# Editing a nanobody against a Rieske domain-containing protein

The target is a Rieske domain-containing protein from Bacteroidota.

Target sequence: MRRTKALLLFTLLLWMVSCVEEAPRFTVPYARVFFRVDLNGLDYDLTPFSYKIYLQGRRAGEATGYGGLLLFRRAEDLLFAYDLCCPHEDDRTVKVSPTSDGKAVCPKCGSVFVTIHGLGSVESGPSTEPLQLYQVRKESNLDAVFLITN

Starting nanobody, numbered sequentially along the chain: QVQLVETGGGLVQPGGSLRLSCTASGFTFSDYVMRWVRQAPGKGLEWLSGIMASGDLTTYADSVKGRFTISRDNAKNTLYLQMNSLQPDDTAVYFCAASDGGRRKSYTGNEGFHYWGQGTQVTVSS

Folding the sequences together gives this model.
């Protein structure tokens, strides 16, 4: 009986480790994200503490999610990526607007989301779900190129 | 008629200090993310530092971290850059810039610098 309980605890730990790779949680309807950001090229204007919005791809095969991409550059080599759609409204035409204080606000329901920590957490308002997050992967340190995916 | 006017530049010896000021008018200064940028002779623009509208959060380029300090006084519509331990490669024209942090929606997603100052010359030489 003690060996059986130890085995159950060990298998639970294995499941918890496996859960680290579980699919991204969706707070808006799924739509494909595949988008390249080049801070030394087309995105040179995305400076630290800037936001940039992308409503459509710039190259064949690019996709910008459900409501579009909202990028925030937190520091020289740190980007956060969110879906632009308000998760409370769940309508791709209802897009949050970034603020100069590091937040994004839904114009319809008034929910306020914190955008500076990479979580998109609800600060206030009716939303119970955060902004939809997307993965940001640095492709090369020398090129300042990032790939945004889901 | 938006204006950003930089002052406080000048000639300083290596190791010296300067404090730059940027006085804003014609817009609501406290609604804007503020930045310092420089351009050395024959070089492109180099972003140095940024400060959120409230002043609560700051960030720096690695090249100036620990030597330069950005601050703002929203009551005086003024942005500051304290520059310490200046070296000859800090020689440049220094600009302040403002953006609304993306308050306006854009289908093209262009949240660049919206307002620029004329710049102030900083020269570090013995």
């Amino acid at each position: 009986m003690r060996r059986t309980k130890a085995l159950l605890l060990f298998t639970l730990l294995l499941w918890m480790v496996s859960c680290v790779e579980e699919a991204p949680r969706f707070t808006v309807p799924y739509a494909r994200v595949f988008f390249r950001v080049d801070l030394n090229g087309l995105d040179y204007d995305l400076t630290p503490f800037s936001y940039k919005i992308y409503l459509q791809g710039r190259r064949a095969g690019e996709a910008t999610g459900y409501g579009g991409l909202l990028l925030f550059r937190r520091a020289e080599d740190l980007l956060f990526a969110y879906d632009l759609c308000c998760p409370h409204e769940d309508d791709r035409t209802v897009k949050v607007s970034p603020t100069s204080d590091g937040k994004a606000v839904c114009p319809k329901c008034g929910s306020v989301f914190v955008t500076i920590h990479g979580l998109g957490s609800v600060e206030s308002g009716p939303s119970t779900e955060p902004l939809q997050l997307y993965q940001v992967r640095k492709e090369s340190n020398l090129d300042a190129v990032f790939l945004i995916t889901n | 008629q938006v204006q950003l006017v930089e002052t406080g530049g000048g000639l300083v010896q290596p190791g010296g200090s300067l404090r730059l000021s940027c006085t804003a008018s014609g817009f609501t200064f406290s609604d804007y993310v503020m930045r310092w940028v420089r351009q050395a002779p024959g070089k492109g623009l180099e972003w140095l530092s940024g400060i959120m509208a409230s002043g609560d959060l700051t960030t720096y380029a690695d090249s100036v971290k620990g030597r330069f300090t950005i601050s703002r006084d929203n009551a005086k519509n003024t942005l500051y850059l304290q520059m310490n331990s200046l070296q000859p490669d800090d020689t440049a024209v220094y600009f302040c810039a403002a953006s609304d942090g993306g308050r306006r929606k854009s289908y093209t997603g262009n949240e660049g610098f919206h307002y620029w100052g004329q710049g102030t010359q900083v020269t570090v030489s013995s």

All structures and outcomes here come from computational prediction, not measurement.

## Mutant 1

The binder receives S54I, R103S, Y107L and E111R. In its CDR3 loop, Arg103 rests against target Thr99 and Tyr107 against target Leu55, while Ser54 and Glu111 lack steady partners. With these edits, the binder is predicted to fall far short of the starting design, which remains the incumbent. No reliable complex emerges, and no single edit can be blamed.

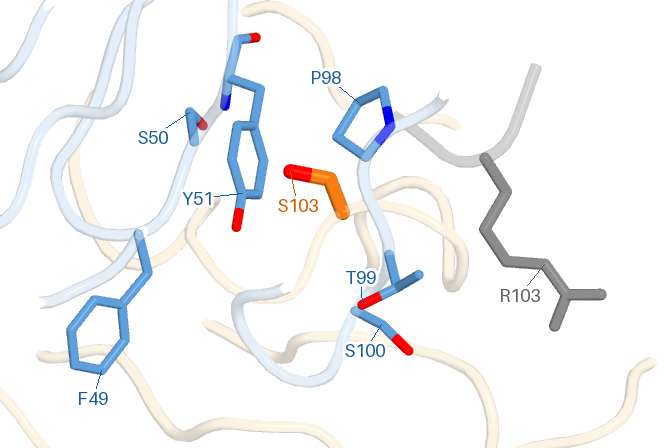
R103S overlaid on the earlier pose near target Pro98, Thr99 and Ser100, with the old side chain gray, the new orange and the target blue. Here and below, any dashes link polar atoms that lie close in one sampled model; only those that persist from model to model count as bonds in the text.

## Mutant 2

R103G alone removes the side chain that meets target Thr99. Predicted affinity increases, and this mutant becomes the incumbent. Gly103 only grazes target Pro98, so the gain probably comes from shedding an ill-fitting arginine or freeing the backbone.

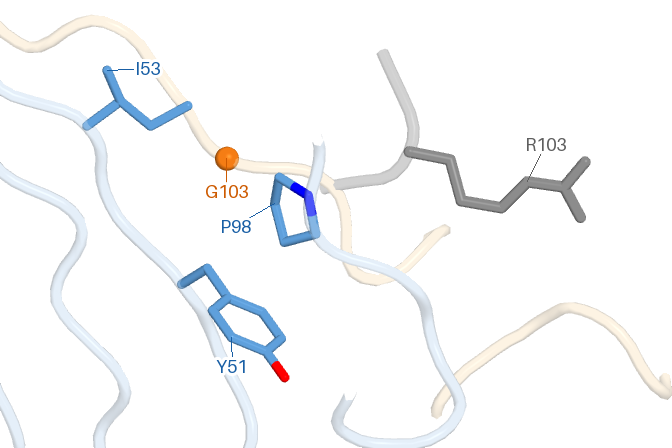
R103G near target Tyr51, Ile53 and Pro98, with the old binder overlaid on the new pose.

## Mutant 3

K105Y replaces a CDR3 lysine that has no steady contact. As a result, predicted affinity is gained, and the edit is kept. Tyr105 lies against target Ile53 and Leu55, and binder Arg104 gains a backbone hydrogen bond with target Tyr51. In this version of the loop, covering nonpolar surface plausibly steadies the neighboring backbone.

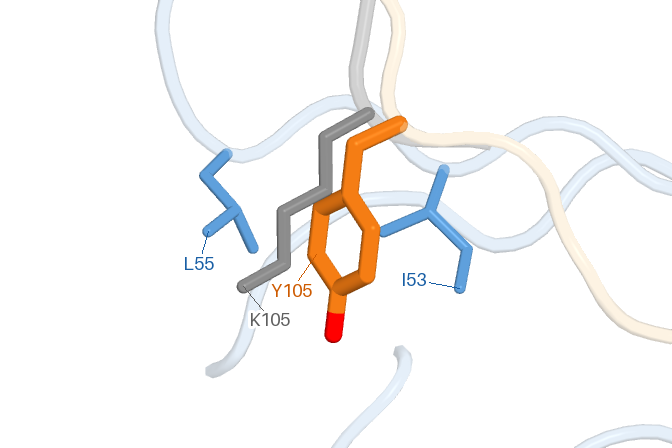
K105Y beside target Ile53 and Leu55.

## Mutant 4

V33I, in CDR1, accompanies G102F, G103V and R104G. Val33 touches target Ser100, and both glycines brush target Pro98. Arg104 forms a salt bridge with target Asp45 and backbone bonds with target Tyr51 and Ile53. The predicted verdict is little change, so the incumbent stays. Phe102 covers target Tyr51, Ile53 and Pro98, and Val103 meets target Asp45 and Lys52, perhaps offsetting the lost salt bridge.

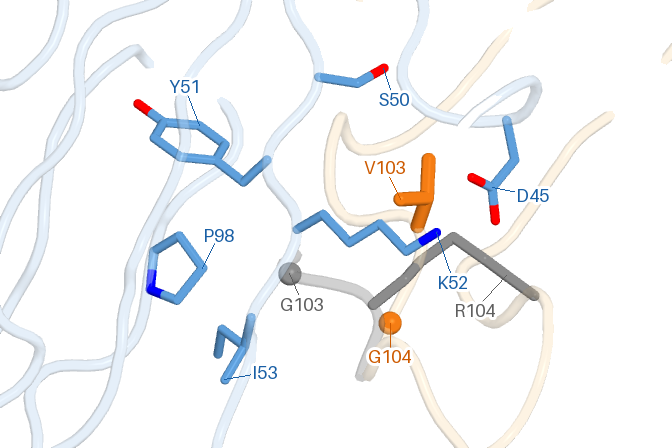
R104G and G103V near target Asp45, Tyr51, Lys52 and Ile53.

## Mutant 5

This mutant combines G50A, I51W, D100I and R104K. Binder Gly50 and Ile51 skim target Phe49, binder Asp100 skims target Ser100, and Arg104 pairs with target Asp45. With these edits, the modelled binder greatly underperforms the incumbent. It has no dependable pose, so the cause is unclear, though a bulky tryptophan might distort CDR2.

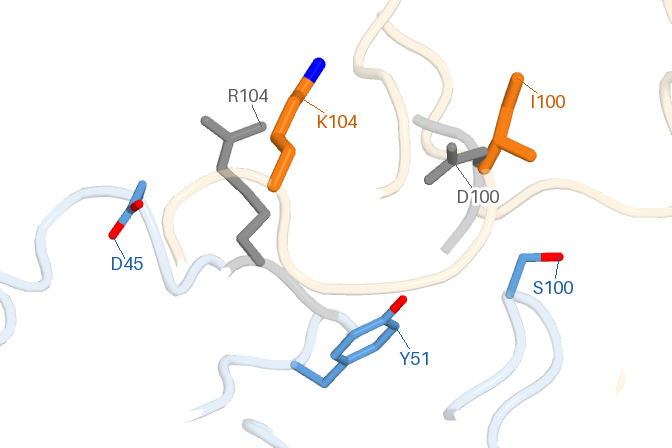
R104K and D100I with target Asp45, Tyr51 and Ser100.

## Mutant 6

R104G by itself removes the arginine that bonds to target Asp45, Tyr51 and Ile53. Binding is predicted to be weaker than the incumbent's. Gly104 scarcely reaches target Ile53, and binder Tyr105 loses target Leu55. The arginine seems to brace this loop, a role that the added packing in mutant 4 may have filled.

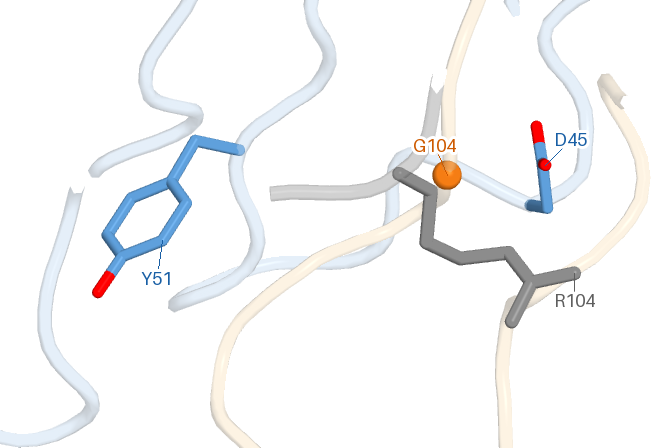
R104G beside target Asp45 and Tyr51.

## Mutant 7

The edits are Y32F, S99T, G102F and Y105D. Of the old residues, only Tyr105 makes substantial contact, with target Ile53 and Leu55. In the prediction, this binder appears to underperform the incumbent. Phe102 meets target Pro98, but Asp105 makes only glancing contacts, and Arg104 loses its salt bridge and strand pairing. A carboxylate near target Asp45 may be unfavorable.

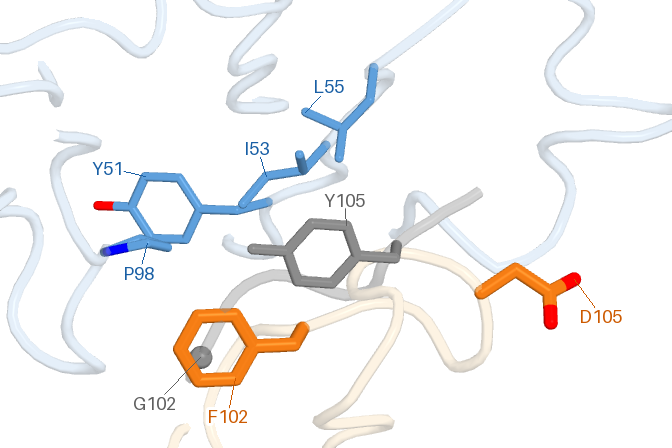
Y105D and G102F with target Tyr51, Ile53, Leu55 and Pro98.

## Mutant 8

S54N and L57E alter CDR2, where Ser54 grazes target Asp101 and Leu57 lies against target Phe49, Arg74 and Ile116. Predicted affinity decreases sharply, and the pair is set aside. Without a reliable pose, contacts cannot explain the drop.

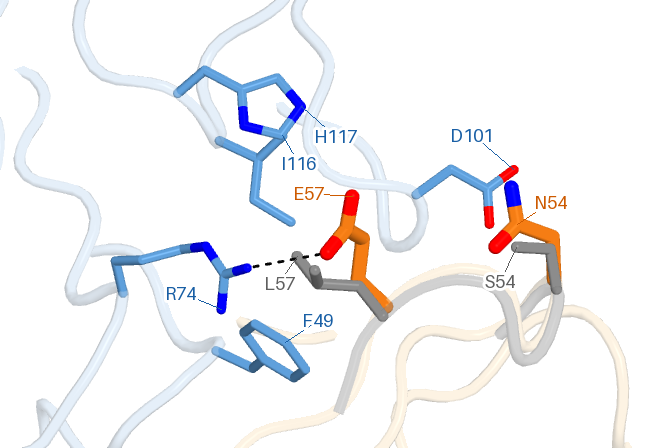
L57E and S54N near target Phe49, Arg74, Asp101 and Ile116.

## Mutant 9

M52R is paired with G102F. Met52 sits against target Phe49 and Asp101, while binder Gly102 brushes target Pro98. As a result, much predicted affinity is lost, and no clear pose remains. Since mutant 4 tolerates Phe102, suspicion falls on placing a charge where methionine covers an aromatic ring.

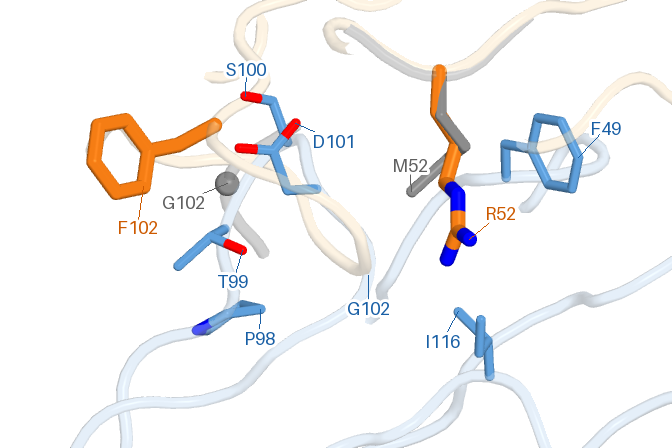
M52R and G102F overlaid on the earlier pose near target Phe49, Pro98 and Asp101.

## Mutant 10

S54N and G102L enlarge residues that lightly touch target Asp101 and Pro98, respectively. The computed verdict is essentially no change, and the incumbent stays. Asn54 gains a backbone hydrogen bond to target Asp101, and Leu102 meets target Thr99. Binder Arg104 loses its salt bridge and one backbone bond, which may cancel those gains.

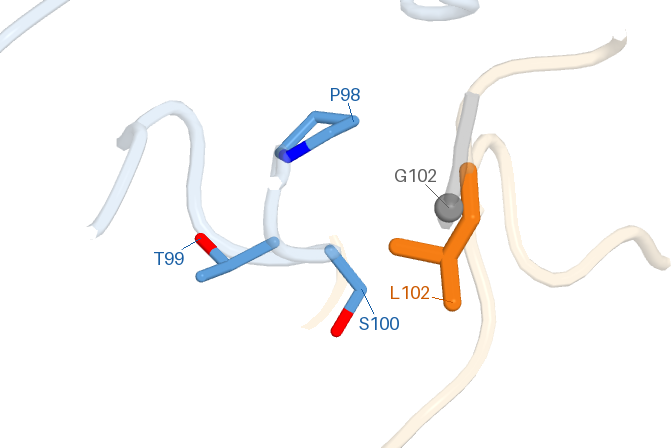
G102L beside target Pro98, Thr99 and Ser100.

## Mutant 11

S54N, L57E and G102L are combined with F113K, which replaces a CDR3 residue that skims target Thr47. With all four, the binder is predicted to outperform the incumbent, and it takes over. Glu57 keeps leucine's contacts with target Phe49 and Ile116 while forming a salt bridge to target Arg74, and Asn54 again bonds to target Asp101. The charge pairing plausibly helps, but the same CDR2 edits fare badly in mutant 8, so their value appears to depend on the CDR3 edits.

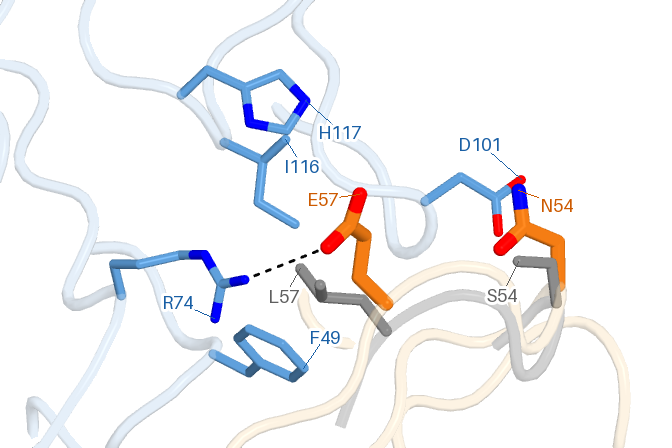
L57E and S54N with target Phe49, Arg74, Asp101 and Ile116.

## Mutant 12

A53Y and T59F put rings into CDR2. Ala53 shares a backbone bond with target Ser100, while Thr59 touches target Phe49 and bonds to the backbone of target Arg74. Predicted binding is far weaker than the incumbent's. No trustworthy pose results, though crowding at either closely fitted site is a plausible cause.

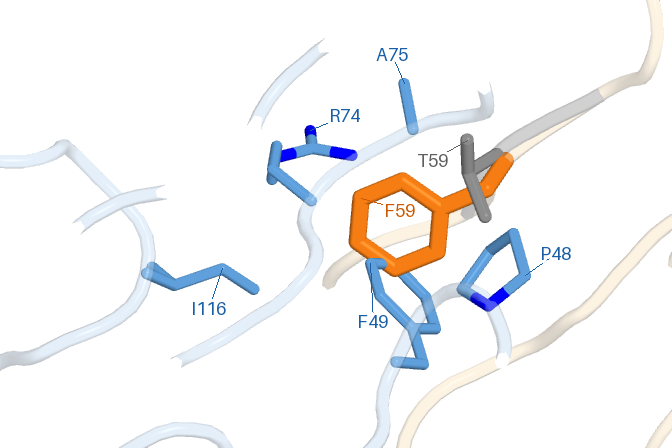
T59F overlaid on the earlier pose near target Phe49, Arg74 and Ala75.

## Mutant 13

Y32L, L102T, G103V and S106W come together. The first three positions make only light contact, whereas Ser106 pairs its backbone with target Ile53. The modelled binder appears to trail the incumbent. Val103 reaches target Ile53, but Trp106 finds no steady partner, so the lost backbone bond may contribute.

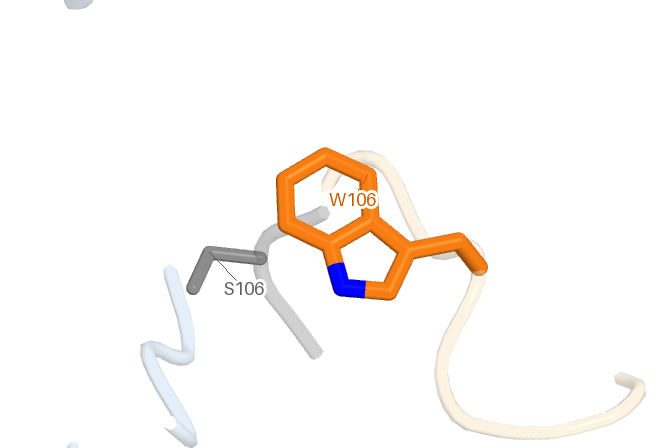
S106W, with the old binder overlaid on the new pose and no target residue close enough to draw.

## Mutant 14

I51F and N54Y change CDR2, where Ile51 grazes target Phe49 and Asn54 bonds to target Asp101. Predicted affinity falls steeply. Tyr54 still touches Asp101 but lacks the hydrogen bond, and binder Met52 loses target Phe72 and Gly102. The larger side chains may unseat the loop.

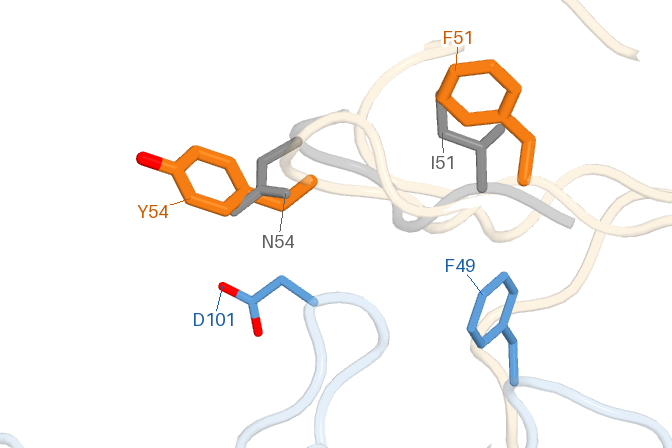
N54Y and I51F beside target Phe49 and Asp101.

## Mutant 15

M52S shortens a residue touching target Phe49, Phe72, Asp101 and Gly102, and E57L replaces the charged partner of target Arg74. A great deal of predicted affinity is lost, along with any definite pose. Earlier incumbents accommodate Leu57, so losing methionine's packing is the likelier cause.

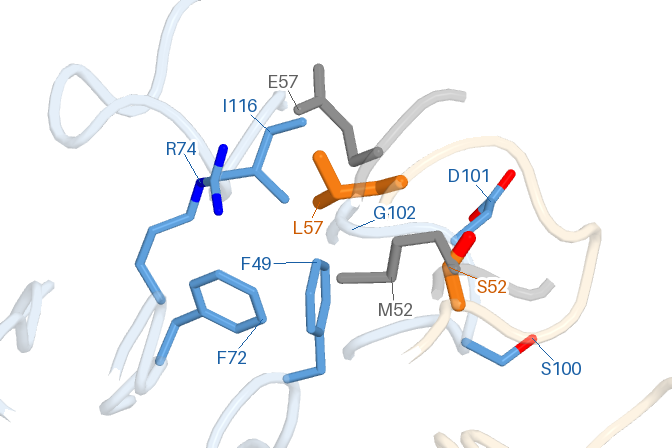
E57L and M52S among target Phe49, Phe72, Arg74 and Asp101.

## Mutant 16

R104G is paired with Y105K. Arg104 now holds only a backbone bond to target Ile53, and Tyr105 covers target Ile53 and Leu55. The predicted verdict is improvement, and both edits are kept. The new residues hardly touch the target, but binder Gly101 and Gly103 form backbone bonds with target Tyr51, and binder Tyr107 reaches Ile53. The loop apparently resettles. Arg104, already without its salt bridge, may be easier to spare than in mutant 6.

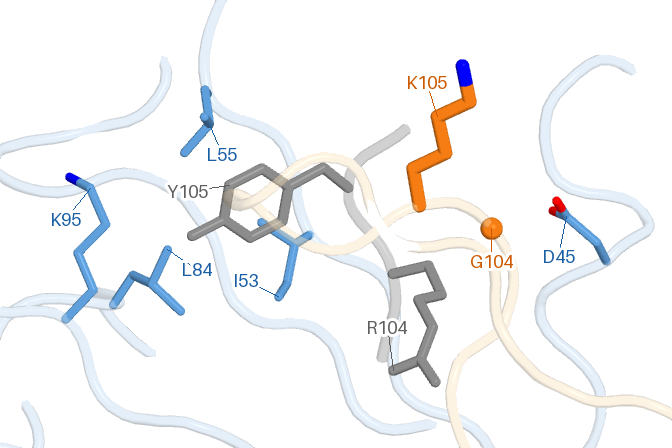
Y105K and R104G near target Asp45, Ile53 and Leu55.

## Mutant 17

D31A and G103S change residues whose backbones bond to target Ser100 and Tyr51, respectively. With both, the binder is predicted to outperform the incumbent, and it takes that place. Both bonds persist. Ser103 adds hydrogen bonds to target Ser50 and the backbone of target Asp45, while binder Leu102 settles against target Tyr51 and Ile53. The small hydroxyl side chain is a likely contributor, though its effect is not separated from that of D31A.

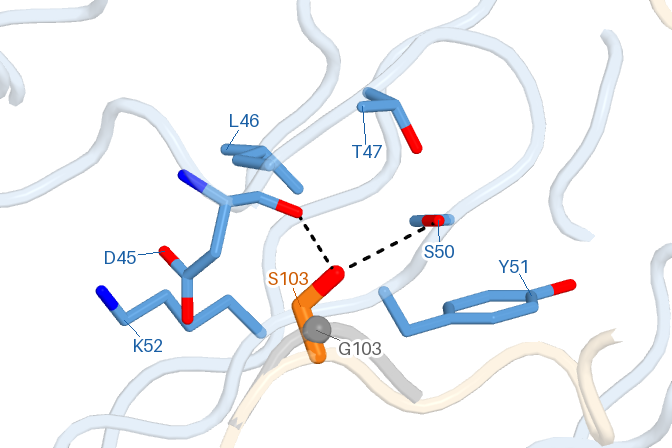
G103S among target Asp45, Ser50, Tyr51 and Lys52.

## Mutant 18

T59I and G101S alter a threonine touching target Phe49 and a glycine bonded to target Tyr51. Predicted binding is weaker than the incumbent's, so neither is kept. Ile59 adds contact with target Ala75, and Ser101 bonds to the backbone of target Thr99. However, hydrogen bonds from binder Asp62 to target Glu76 and from binder Ser103 to target Ser50 disappear, perhaps outweighing the additions.

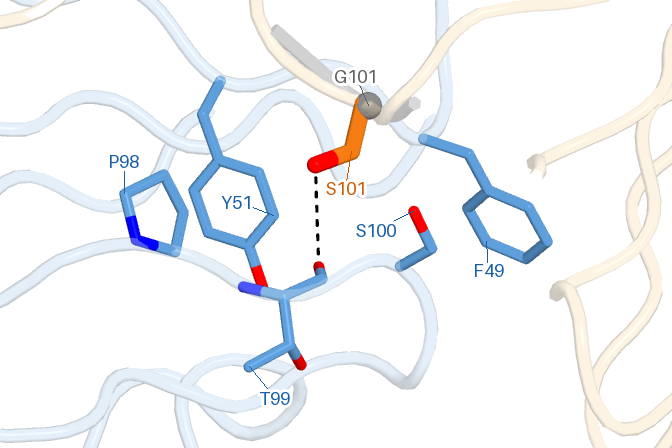
G101S near target Tyr51, Pro98 and Thr99.

## What the predictions favor

Mutant 17 is the best design overall, with predicted binding far stronger than the start's. It differs from the start by D31A, S54N, L57E, G102L, R103S, R104G and F113K.

Final sequence: QVQLVETGGGLVQPGGSLRLSCTASGFTFSAYVMRWVRQAPGKGLEWLSGIMANGDETTYADSVKGRFTISRDNAKNTLYLQMNSLQPDDTAVYFCAASDGLSGKSYTGNEGKHYWGQGTQVTVSS

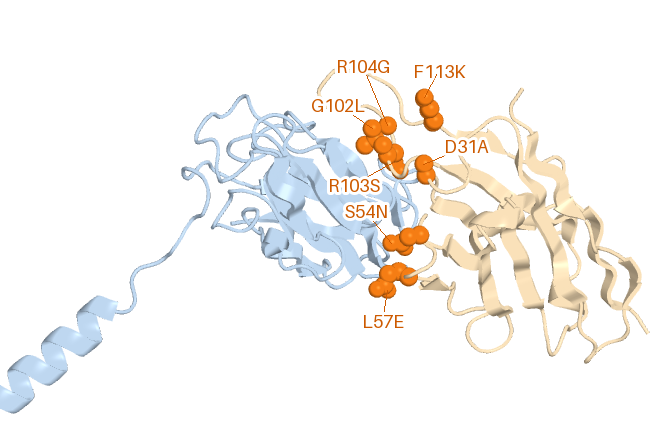
The final complex, with the target pale blue, the binder pale orange and side chains that differ from the start as orange spheres.

The predictions favor a close fit around target Phe49, supplied by binder Val33, Met52, Glu57 and Thr59. A flexible nonpolar side chain suits position 52, and glutamate at 57 can pair with target Arg74 given a compatible CDR3. Compact Ala53 and Asn54 bond to target Ser100 and Asp101. Binder Arg35 bonds to target Thr47 and Ser50, and framework Trp47 covers target Pro48, although neither is varied here.

In CDR3, the favored arrangement runs along the target strand containing Tyr51 and Ile53. It uses glycine at 101 for backbone pairing, leucine at 102 for packing and a small hydrogen-bonding serine at 103. Farther along, aromatic Tyr107 lies against target Leu55, Leu84 and Lys95.

The predictions disfavor combinations that put aromatic bulk at binder positions 51, 53, 54, 59 or 106, replace Met52 with a charged or small polar residue, or make position 105 acidic. Positions 57, 104 and 105 are best judged together with the surrounding loops, since their preferred side chains appear to change with context.